Substitutions in a nanobody against a nuclear transport factor 2 family protein

The target was a bacterial nuclear transport factor 2 family protein.

Target sequence: MTRTEAFEKAWRLAMKGDFTLVDEIYHPDYKATDVTTGIEHNLADDKAVVSSFAEEVTIGPYKTLSESENSLQVHPFSRFKNKEIFNSGKTSITYKEGKIVTQTSTMEDLDYDPSEGQDWNWEDYE

Starting nanobody, numbered sequentially along the chain: QVQLQESGGGLVQAGGSLRLSCAASGNIDSIYGMGWYRQAPGKEREFVAAIGYLGKANYADSVKGRFTISRDNAKNTVYLQMNSLKPEDTAVYYCASIIRNYWGQGTQVTVSS

This is the structural model for those sequences.
């Protein structure tokens, strides 16, 4: 299982309310940083936020943008289920002792459906 | 562009209540979830509550049972009802869009003993 597949599997279960894999892949020293504001938040905050909107959003496939010994950058797509609103994300991850220790994310709106013309569809990820 | 404006902060005695409001304007069709964060002097900003567009709410452990987040989508407004306030709830409270990184300017809440 690649590190991208492990990250994706953990958060897909989390979107269904099961955080067991999230708890396994994150380092106790984990901190997330909001790139724009520089505000730090912890894993408990991330879980609460995801729990508030998990039923409203479909997360599409994760693509690996770059990878090194202790870093990973992934690119998820998302759709708001009851609206034609699409987003593209970029998440940069660092590892300590084989577990995620930092995570930074950016997000942008898309004015198009990223699944069109691709070999996947949103229903595959619901 | 989205603008968020908090209101409803103030001075209150311990045990009292306040209701904060966060009005959203601008390109509001791109807002999913909303949340409240707070920052006390000399401390890092911490999570308080989040609510999805469909109304599912989650809270930090320190405020569960005392605070209630709600939203009125017709008014593009999110509320934080704060009951049983304690001196440790004293902070600047910020409204934020979740995921999209829009932040309000903050409103001061001061709880006296």
């Amino acid at each position: 299982m690649t590190r991208t597949e492990a990250f994706e599997k953990a958060w897909r279960l989390a979107m269904k309310g099961d955080f067991t894999l999230v708890d396994e892949i994150y380092h106790p020293d984990y901190k997330a940083t909001d790139v724009t504001t520089g505000i730090e938040h912890n894993l408990a905050d991330d879980k609460a936020v995801v729990s508030s909107f998990a039923e409203e959003v479909t997360i599409g496939p994760y693509k690996t943008l770059s990878e090194s010994e202790n870093s990973l950058q992934v690119h998820p797509f998302s759709r708001f289920k009851n609206k034609e609103i699409f987003n593209s994300g970029k998440t940069s991850i660092t590892y300590k002792e084989g577990k995620i220790v930092t995570q930074t994310s950016t997000m942008e709106d898309l004015d198009y459906d990223p699944s069109e013309g691709q070999d996947w569809n949103w229903e595959d990820y619901e | 562009q989205v603008q968020l404006q908090e209101s409803g902060g103030g001075l209150v005695q311990a045990g009292g209540s306040l209701r904060l409001s966060c009005a959203a304007s601008g390109n509001i069709d791109s807002i999913y979830g909303m949340g409240w964060y707070r920052q006390a002097p000399g401390k890092e900003r911490e999570f308080v509550a989040a609510i999805g567009y469909l109304g599912k709410a989650n809270y930090a452990d320190s405020v569960k049972g005392r605070f209630t987040i709600s939203r009125d989508n017709a008014k593009n407004t999110v509320y934080l009802q704060m009951n049983s306030l304690k001196p440790e709830d004293t902070a600047v409270y910020y409204c934020a869009s979740i995921i999209r990184n829009y932040w309000g300017q903050g409103t001061q809440v001061t709880v006296s003993s």

All structures and substitution effects came from computer predictions of the complex, not from measurements.

1. The first variant put lysine in place of the binder's Tyr32 and glutamine in place of Tyr53. Tyr32, in CDR1, had rested on target Phe80 and Ile85, while Tyr53, in CDR2, lay against target Phe80 and Lys83 and hydrogen-bonded to the latter. The pair was expected to hurt. Lys32 kept both contacts, but Gln53 held only a backbone bond to target Glu56, and binder Arg100 lost its salt bridge to target Asp109. Lost aromatic packing or added positive charge could have been responsible.

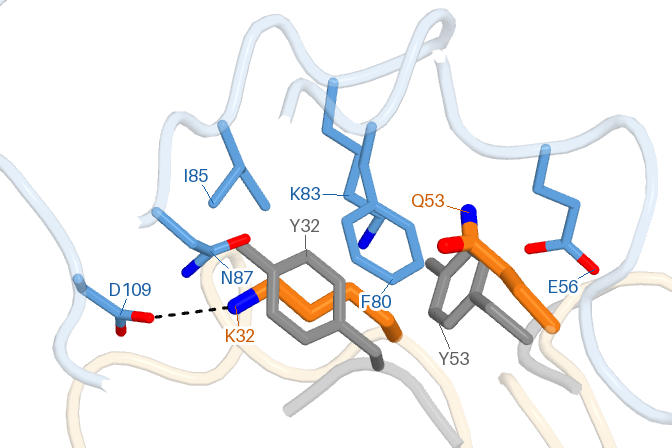
Lysine in place of Tyr32 and glutamine in place of Tyr53 near target Phe80, Lys83 and Ile85, with old side chains gray, new ones orange and target residues blue. Dashes in these pictures mark polar contacts in a single prediction; only those that persist from model to model count as bonds in the text.

2. Alanine went in place of CDR1's Gly33, which had no consistent target contact. No real change was expected, and the starting design remained the running best. The new methyl group reached target Phe53, apparently fitting without adding much.

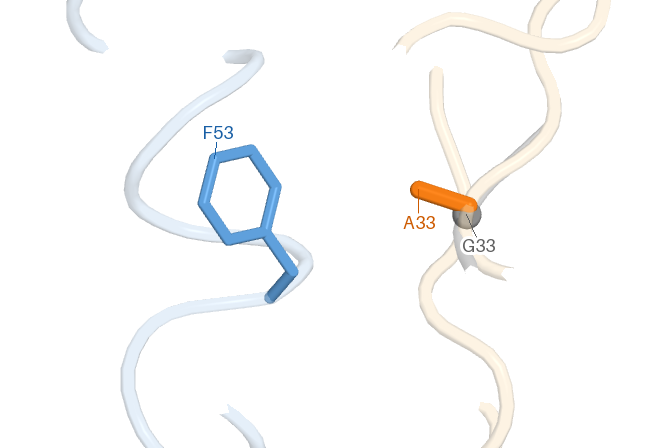
Alanine in place of Gly33, beside target Phe53.

3. This variant had leucine in place of both Gly52 in CDR2 and Ile98 in CDR3. The glycine had grazed target Ser52 and Glu56, and the isoleucine had rested on target Val49. The substitutions were expected to hurt badly. The binder could not be placed reliably, so crowding at its position 52 was only a possible explanation.

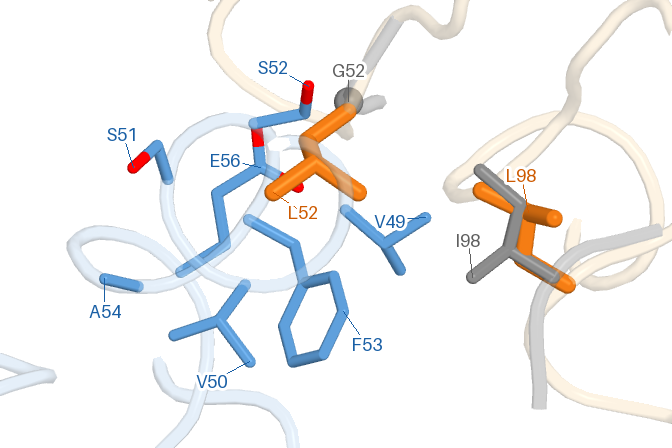
Leucine in place of Gly52 and Ile98, overlaid on the earlier pose near target Val49, Ser52 and Glu56.

4. Glycine went in place of CDR2's Leu54, which had met target Glu56 through both packing and a backbone hydrogen bond. This was expected to make little difference. The packing disappeared but the bond survived, suggesting that the main chain mattered more here than the side chain.

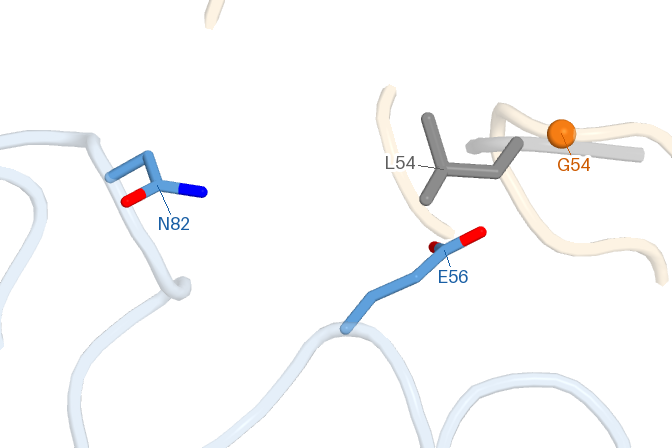
Glycine in place of Leu54, near target Glu56 and Asn82.

5. Next came valine in place of Tyr32 and leucine in place of CDR3's Ile99. The tyrosine had touched target Phe80 and Ile85, the isoleucine target Phe53 and Met107. The expected effect was neutral, and neither was kept. Val32 met target Phe80 and Lys83, while Leu99 added target Phe80 and a backbone bond to Asn87. One hydrophobic arrangement seemed to have replaced a comparable one.

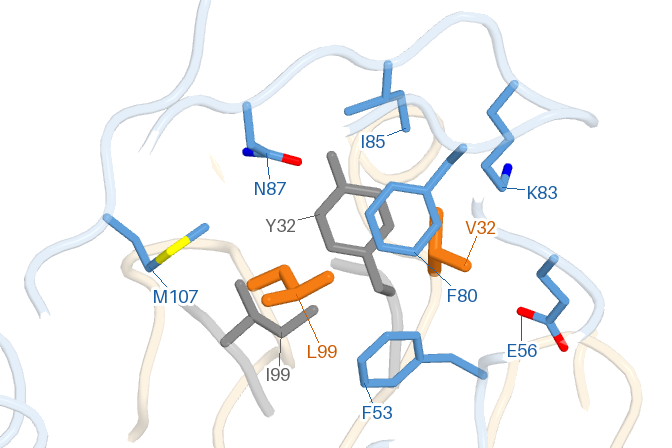
Valine in place of Tyr32 and leucine in place of Ile99, near target Phe53, Phe80 and Met107.

6. Arginine was tried in place of Tyr53, whose side chain had lain against target Phe80 and Lys83. It was expected to hurt. Arg53 still reached target Phe80 and kept the backbone bond to Glu56, but the hydrogen bond to target Lys83 gave way to two neighboring positive charges, which probably repelled each other.

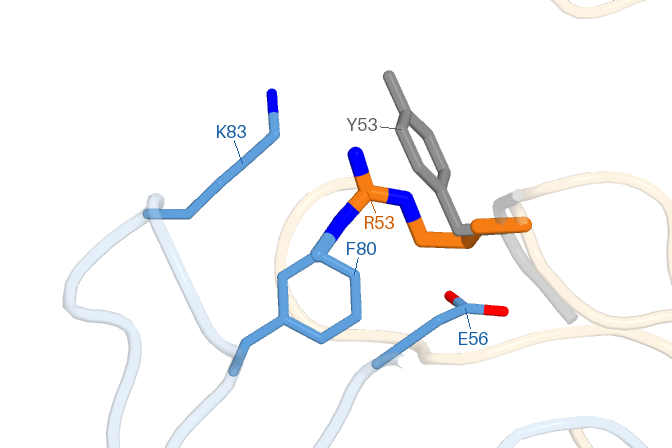
Arginine in place of Tyr53, near target Glu56, Phe80 and Lys83.

7. Glycine in place of CDR2's Asn58 was paired with leucine in place of Ile99. The asparagine had touched target Ala48 and hydrogen-bonded to Ser52, while the isoleucine had contacted target Phe53 and Met107. This variant was expected to help and became the running best. Gly58 only skimmed the old partners, Leu99 kept target Phe53, and framework Tyr37 gained target Ile39. These mostly reduced contacts did not explain the gain, and neither substitution could be credited alone.

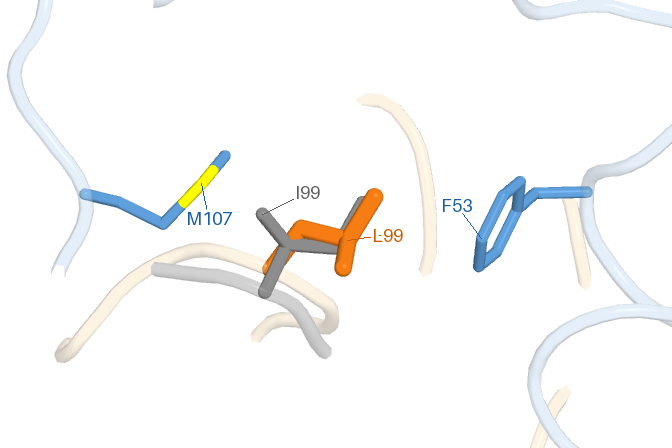
Leucine in place of Ile99, near target Phe53 and Met107.

8. Aspartate went in place of Ser30 and alanine in place of Gly33, two CDR1 residues with no lasting target contact. They were expected neither to help nor to hurt, and were dropped. Asp30 found no partner and Ala33 merely brushed target Phe53, probably too little to matter.

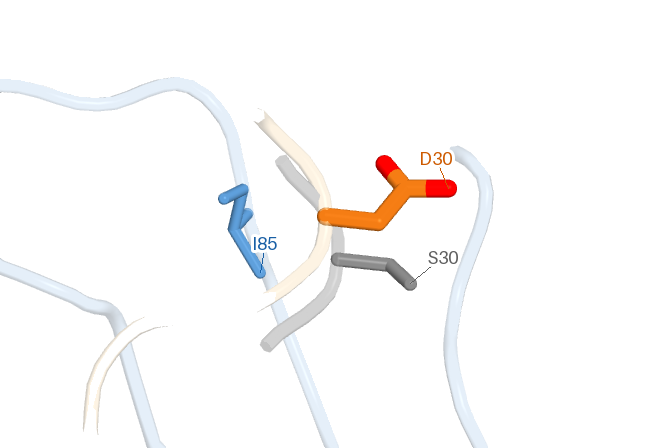
Aspartate in place of Ser30, with target Ile85.

9. This variant carried leucine in place of Gly52 and tryptophan in place of Tyr53. The glycine had shared a main-chain hydrogen bond with target Ser52, while the tyrosine touched target Phe80 and bonded through its backbone to Glu56. The pair was expected to hurt severely. The binder docked differently, with Leu52 on target Ile39 and Trp53 lacking a stable partner. The enlarged CDR2 probably no longer fitted its site.

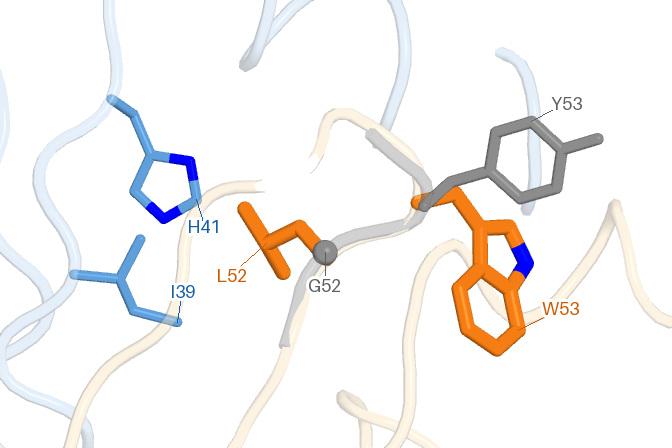
Leucine in place of Gly52 and tryptophan in place of Tyr53, with target Ile39 and His41 and the earlier binder overlaid on the variant's pose.

10. Serine in place of Tyr32 came with alanine in place of Gly33. The tyrosine had touched target Phe80 and hydrogen-bonded to Asn87, whereas the glycine had no regular partner. Together they were expected to help, and both joined the running best. Ser32 kept target Phe80 and hydrogen-bonded to Glu56, and Ala33 lightly met target Phe53, Glu56 and Phe80. Binder Ile31 gained a backbone bond to target Lys83, and binder Leu99 reached target Val57. Removing the bulky ring may have let both loops settle closer.

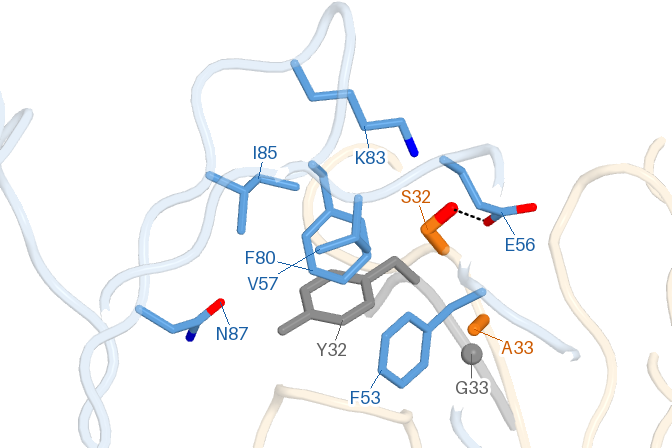
Serine in place of Tyr32 and alanine in place of Gly33, near target Phe53, Glu56 and Phe80.

11. Serine went in place of Gly52 and phenylalanine in place of Tyr53, whose backbones had bonded to target Ser52 and Glu56, respectively. The combination was expected to hurt. The new serine pressed on target Ser52 without the main-chain bond. The phenylalanine kept its bond to target Glu56, but binder Leu54 lost its own. Even a small side chain at binder position 52 may have displaced the loop.

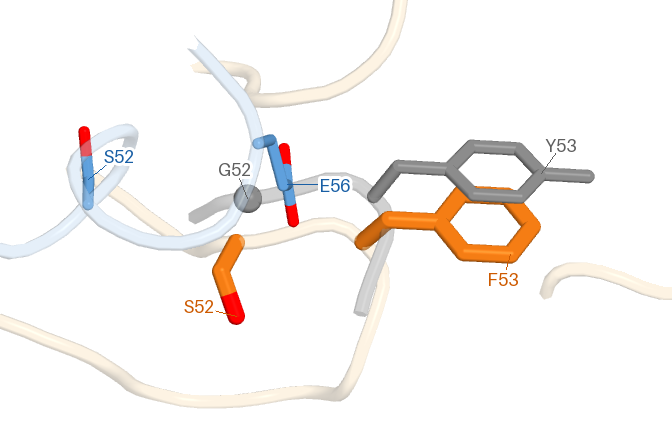
Serine in place of Gly52 and phenylalanine in place of Tyr53, near target Ser52 and Glu56.

12. Glutamate in place of Ala33 accompanied alanine in place of Gly58. Ala33 had brushed target Phe53, Glu56 and Phe80, and Gly58 had skimmed target Ala48 and Ser52. This was expected to hurt greatly. Glu33 lay on target Phe53 and Ala58 on target Ala48, while CDR3 lost some hydrophobic packing. A carboxylate beside an aromatic ring and the target's acidic Glu56 was a plausible cause, though the alanine might have contributed.

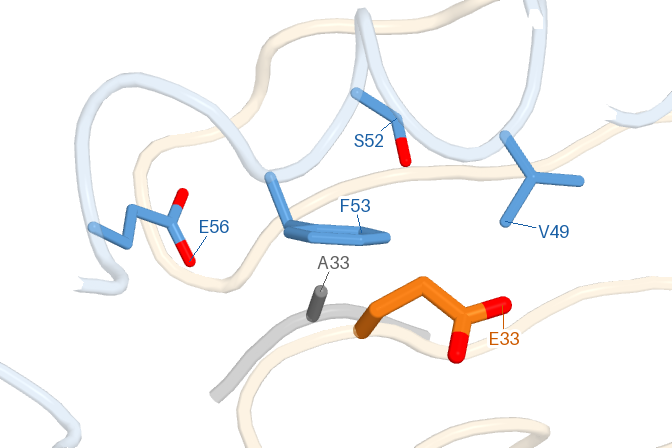
Glutamate in place of Ala33, near target Phe53 and Glu56.

13. Tyrosine went in place of Gly52, the main-chain partner of target Ser52, and leucine in place of Gly58, which had lightly touched target Ala48 and Ser52. These were expected to hurt badly. No dependable docking arrangement emerged, perhaps because large side chains had no room where CDR2 approached the target helix.

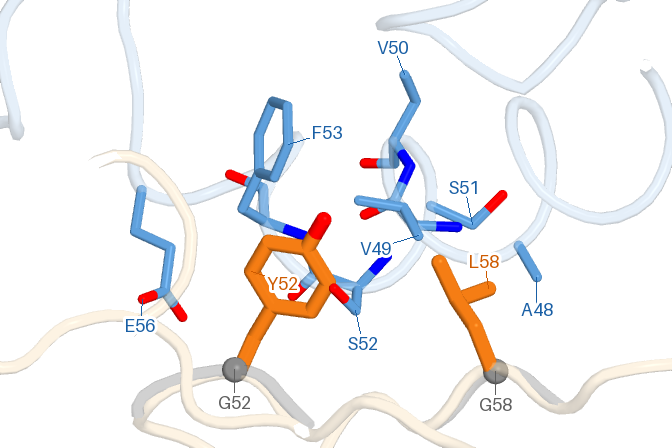
Tyrosine in place of Gly52 and leucine in place of Gly58, overlaid on the earlier pose near target Ala48 and Ser52.

14. Tyrosine in place of Ser30 was combined with methionine in place of Tyr53. The serine had grazed target Ile85, and Tyr53's backbone had bonded to target Glu56. Little change was expected, so the running best stood. Tyr30 rested on target Ile85, and Met53 added packing against target Glu56 while keeping the bond. Losses elsewhere, including binder Gly52's bond to target Ser52, may have offset these gains.

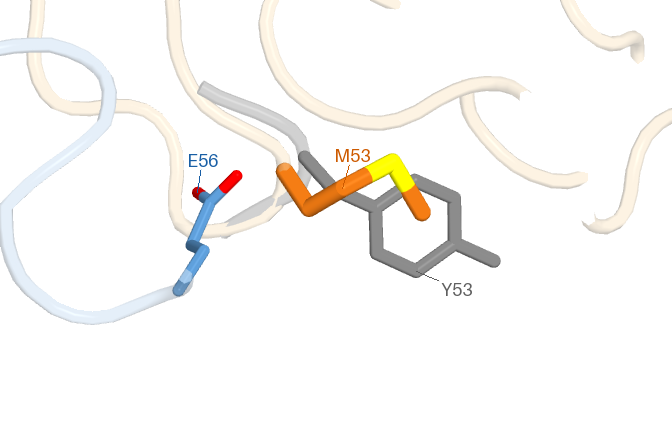
Methionine in place of Tyr53, beside target Glu56.

15. Aspartate alone went in place of Ser30, which had only skimmed target Ile85. It was expected to help and was carried forward. Asp30 made no closer contact, but binder Ile28 gained a backbone bond to target Lys83, binder Tyr53 met that same lysine, and binder Ser32 hydrogen-bonded to target Asn82. The benefit seemed indirect, perhaps through loop shape or attraction to the lysine. This design differed from variant 8 only by serine in place of Tyr32, so that serine also appeared to matter.

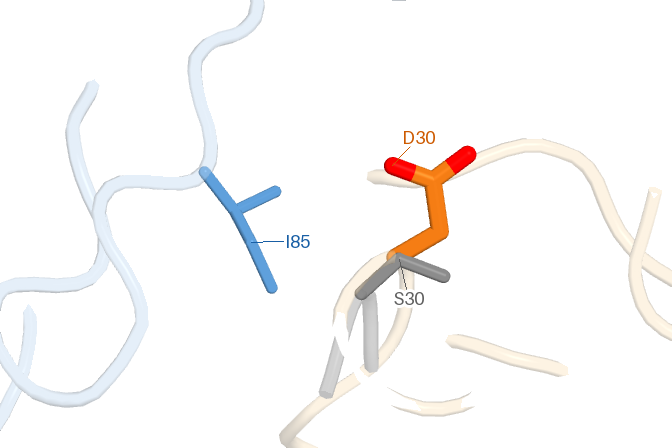
Aspartate in place of Ser30, near target Ile85.

16. Proline went in place of Ile98 and isoleucine in place of Leu99. Both old residues had touched target Phe53, with the leucine also covering target Val57 and Phe80. The pair was expected to hurt substantially. Pro98 had no persistent contact, and Ile99 kept only target Phe53. Proline's constrained backbone and isoleucine's branching near the main chain may have pulled CDR3 off this hydrophobic patch.

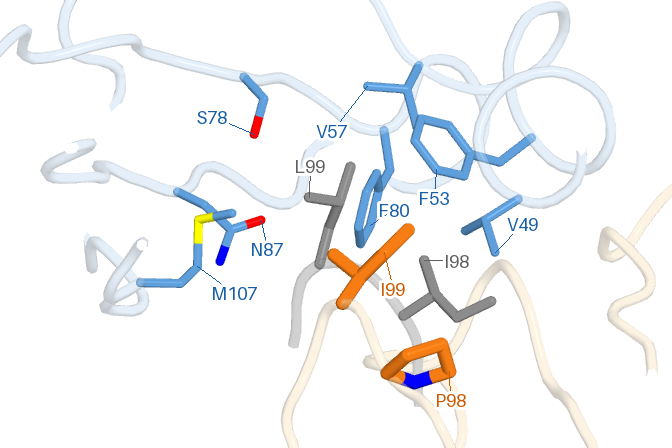
Proline in place of Ile98 and isoleucine in place of Leu99, near target Phe53, Val57 and Phe80.

17. Threonine in place of CDR1's Ile28 came with leucine in place of CDR3's Arg100. The isoleucine's backbone had bonded to target Lys83. The arginine had formed salt bridges with target Asp109 and Asp111, bonded to the backbones of target Phe86 and Leu110, and lain against target Ile85. The variant was expected to hurt severely. Thr28 lost contact, and Leu100 retained only target Ile85. Leucine could not replace the polar network, a likely cause, though neither substitution was tested alone.

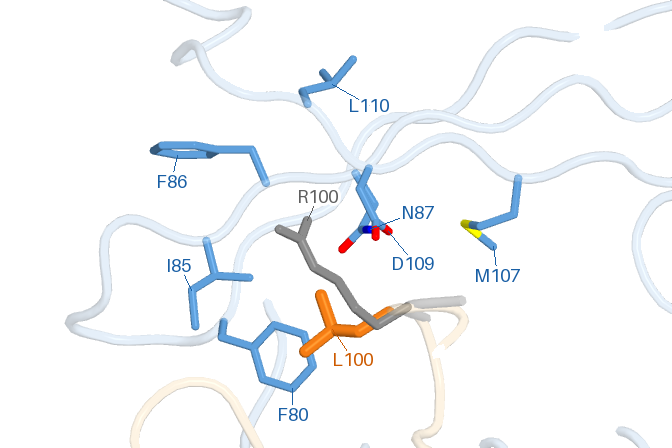
Leucine in place of Arg100, near target Ile85, Phe86, Asp109 and Leu110.

18. Arginine went in place of Ser32, which had touched target Phe80 and hydrogen-bonded to Asn82. This substitution was expected to hurt greatly. Arg32 still met target Phe80, but the hydrogen bond vanished, as did the backbone bonds from binder Ile28 and Ile31 to target Lys83. A long, positive side chain probably pushed CDR1 away from that lysine.

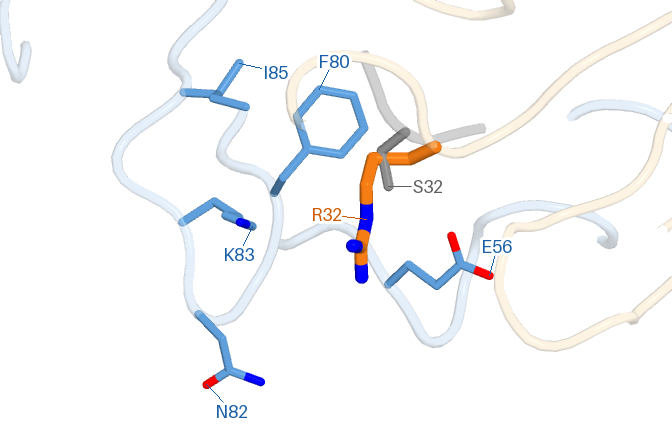
Arginine in place of Ser32, near target Phe80, Asn82 and Lys83.

The best design overall was variant 15, with Asp30, Ser32, Ala33, Gly58 and Leu99 as its new residues. It was predicted to be far better than the start, with a confidently modelled interface.

Final sequence: QVQLQESGGGLVQAGGSLRLSCAASGNIDDISAMGWYRQAPGKEREFVAAIGYLGKAGYADSVKGRFTISRDNAKNTVYLQMNSLKPEDTAVYYCASILRNYWGQGTQVTVSS

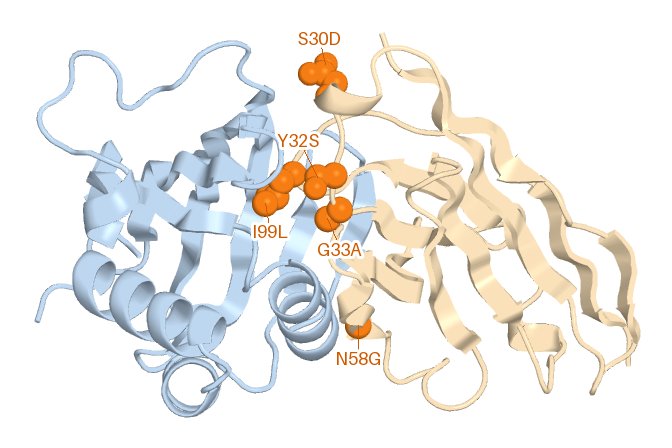
The final complex, with the target pale blue, the binder pale orange and side chains that differ from the start as orange spheres.

The predictions favored aliphatic side chains at binder positions 98 and 99, covering target Phe53, Val57 and Phe80, and arginine at 100 to pair with target Asp109 and Asp111. In CDR1 they favored aspartate at 30 and small, uncharged residues at 32 and 33, with the loop's backbone bonding to target Lys83. In CDR2 they favored glycine at 52 and 58, while 53 and 54 bonded to target Glu56 through their backbones and tolerated some side-chain changes. The framework was never varied, but its Tyr37, Arg45 and Trp103 met target Ile39, and its Phe47 covered target Asp45, Ala48 and Val49.

The clearest substitution to avoid was arginine at binder position 32 or 53, near target Lys83. On the weaker evidence of paired substitutions, the predictions also disfavored replacing the binder's Gly52 or Arg100, or introducing glutamate at 33 or proline at 98.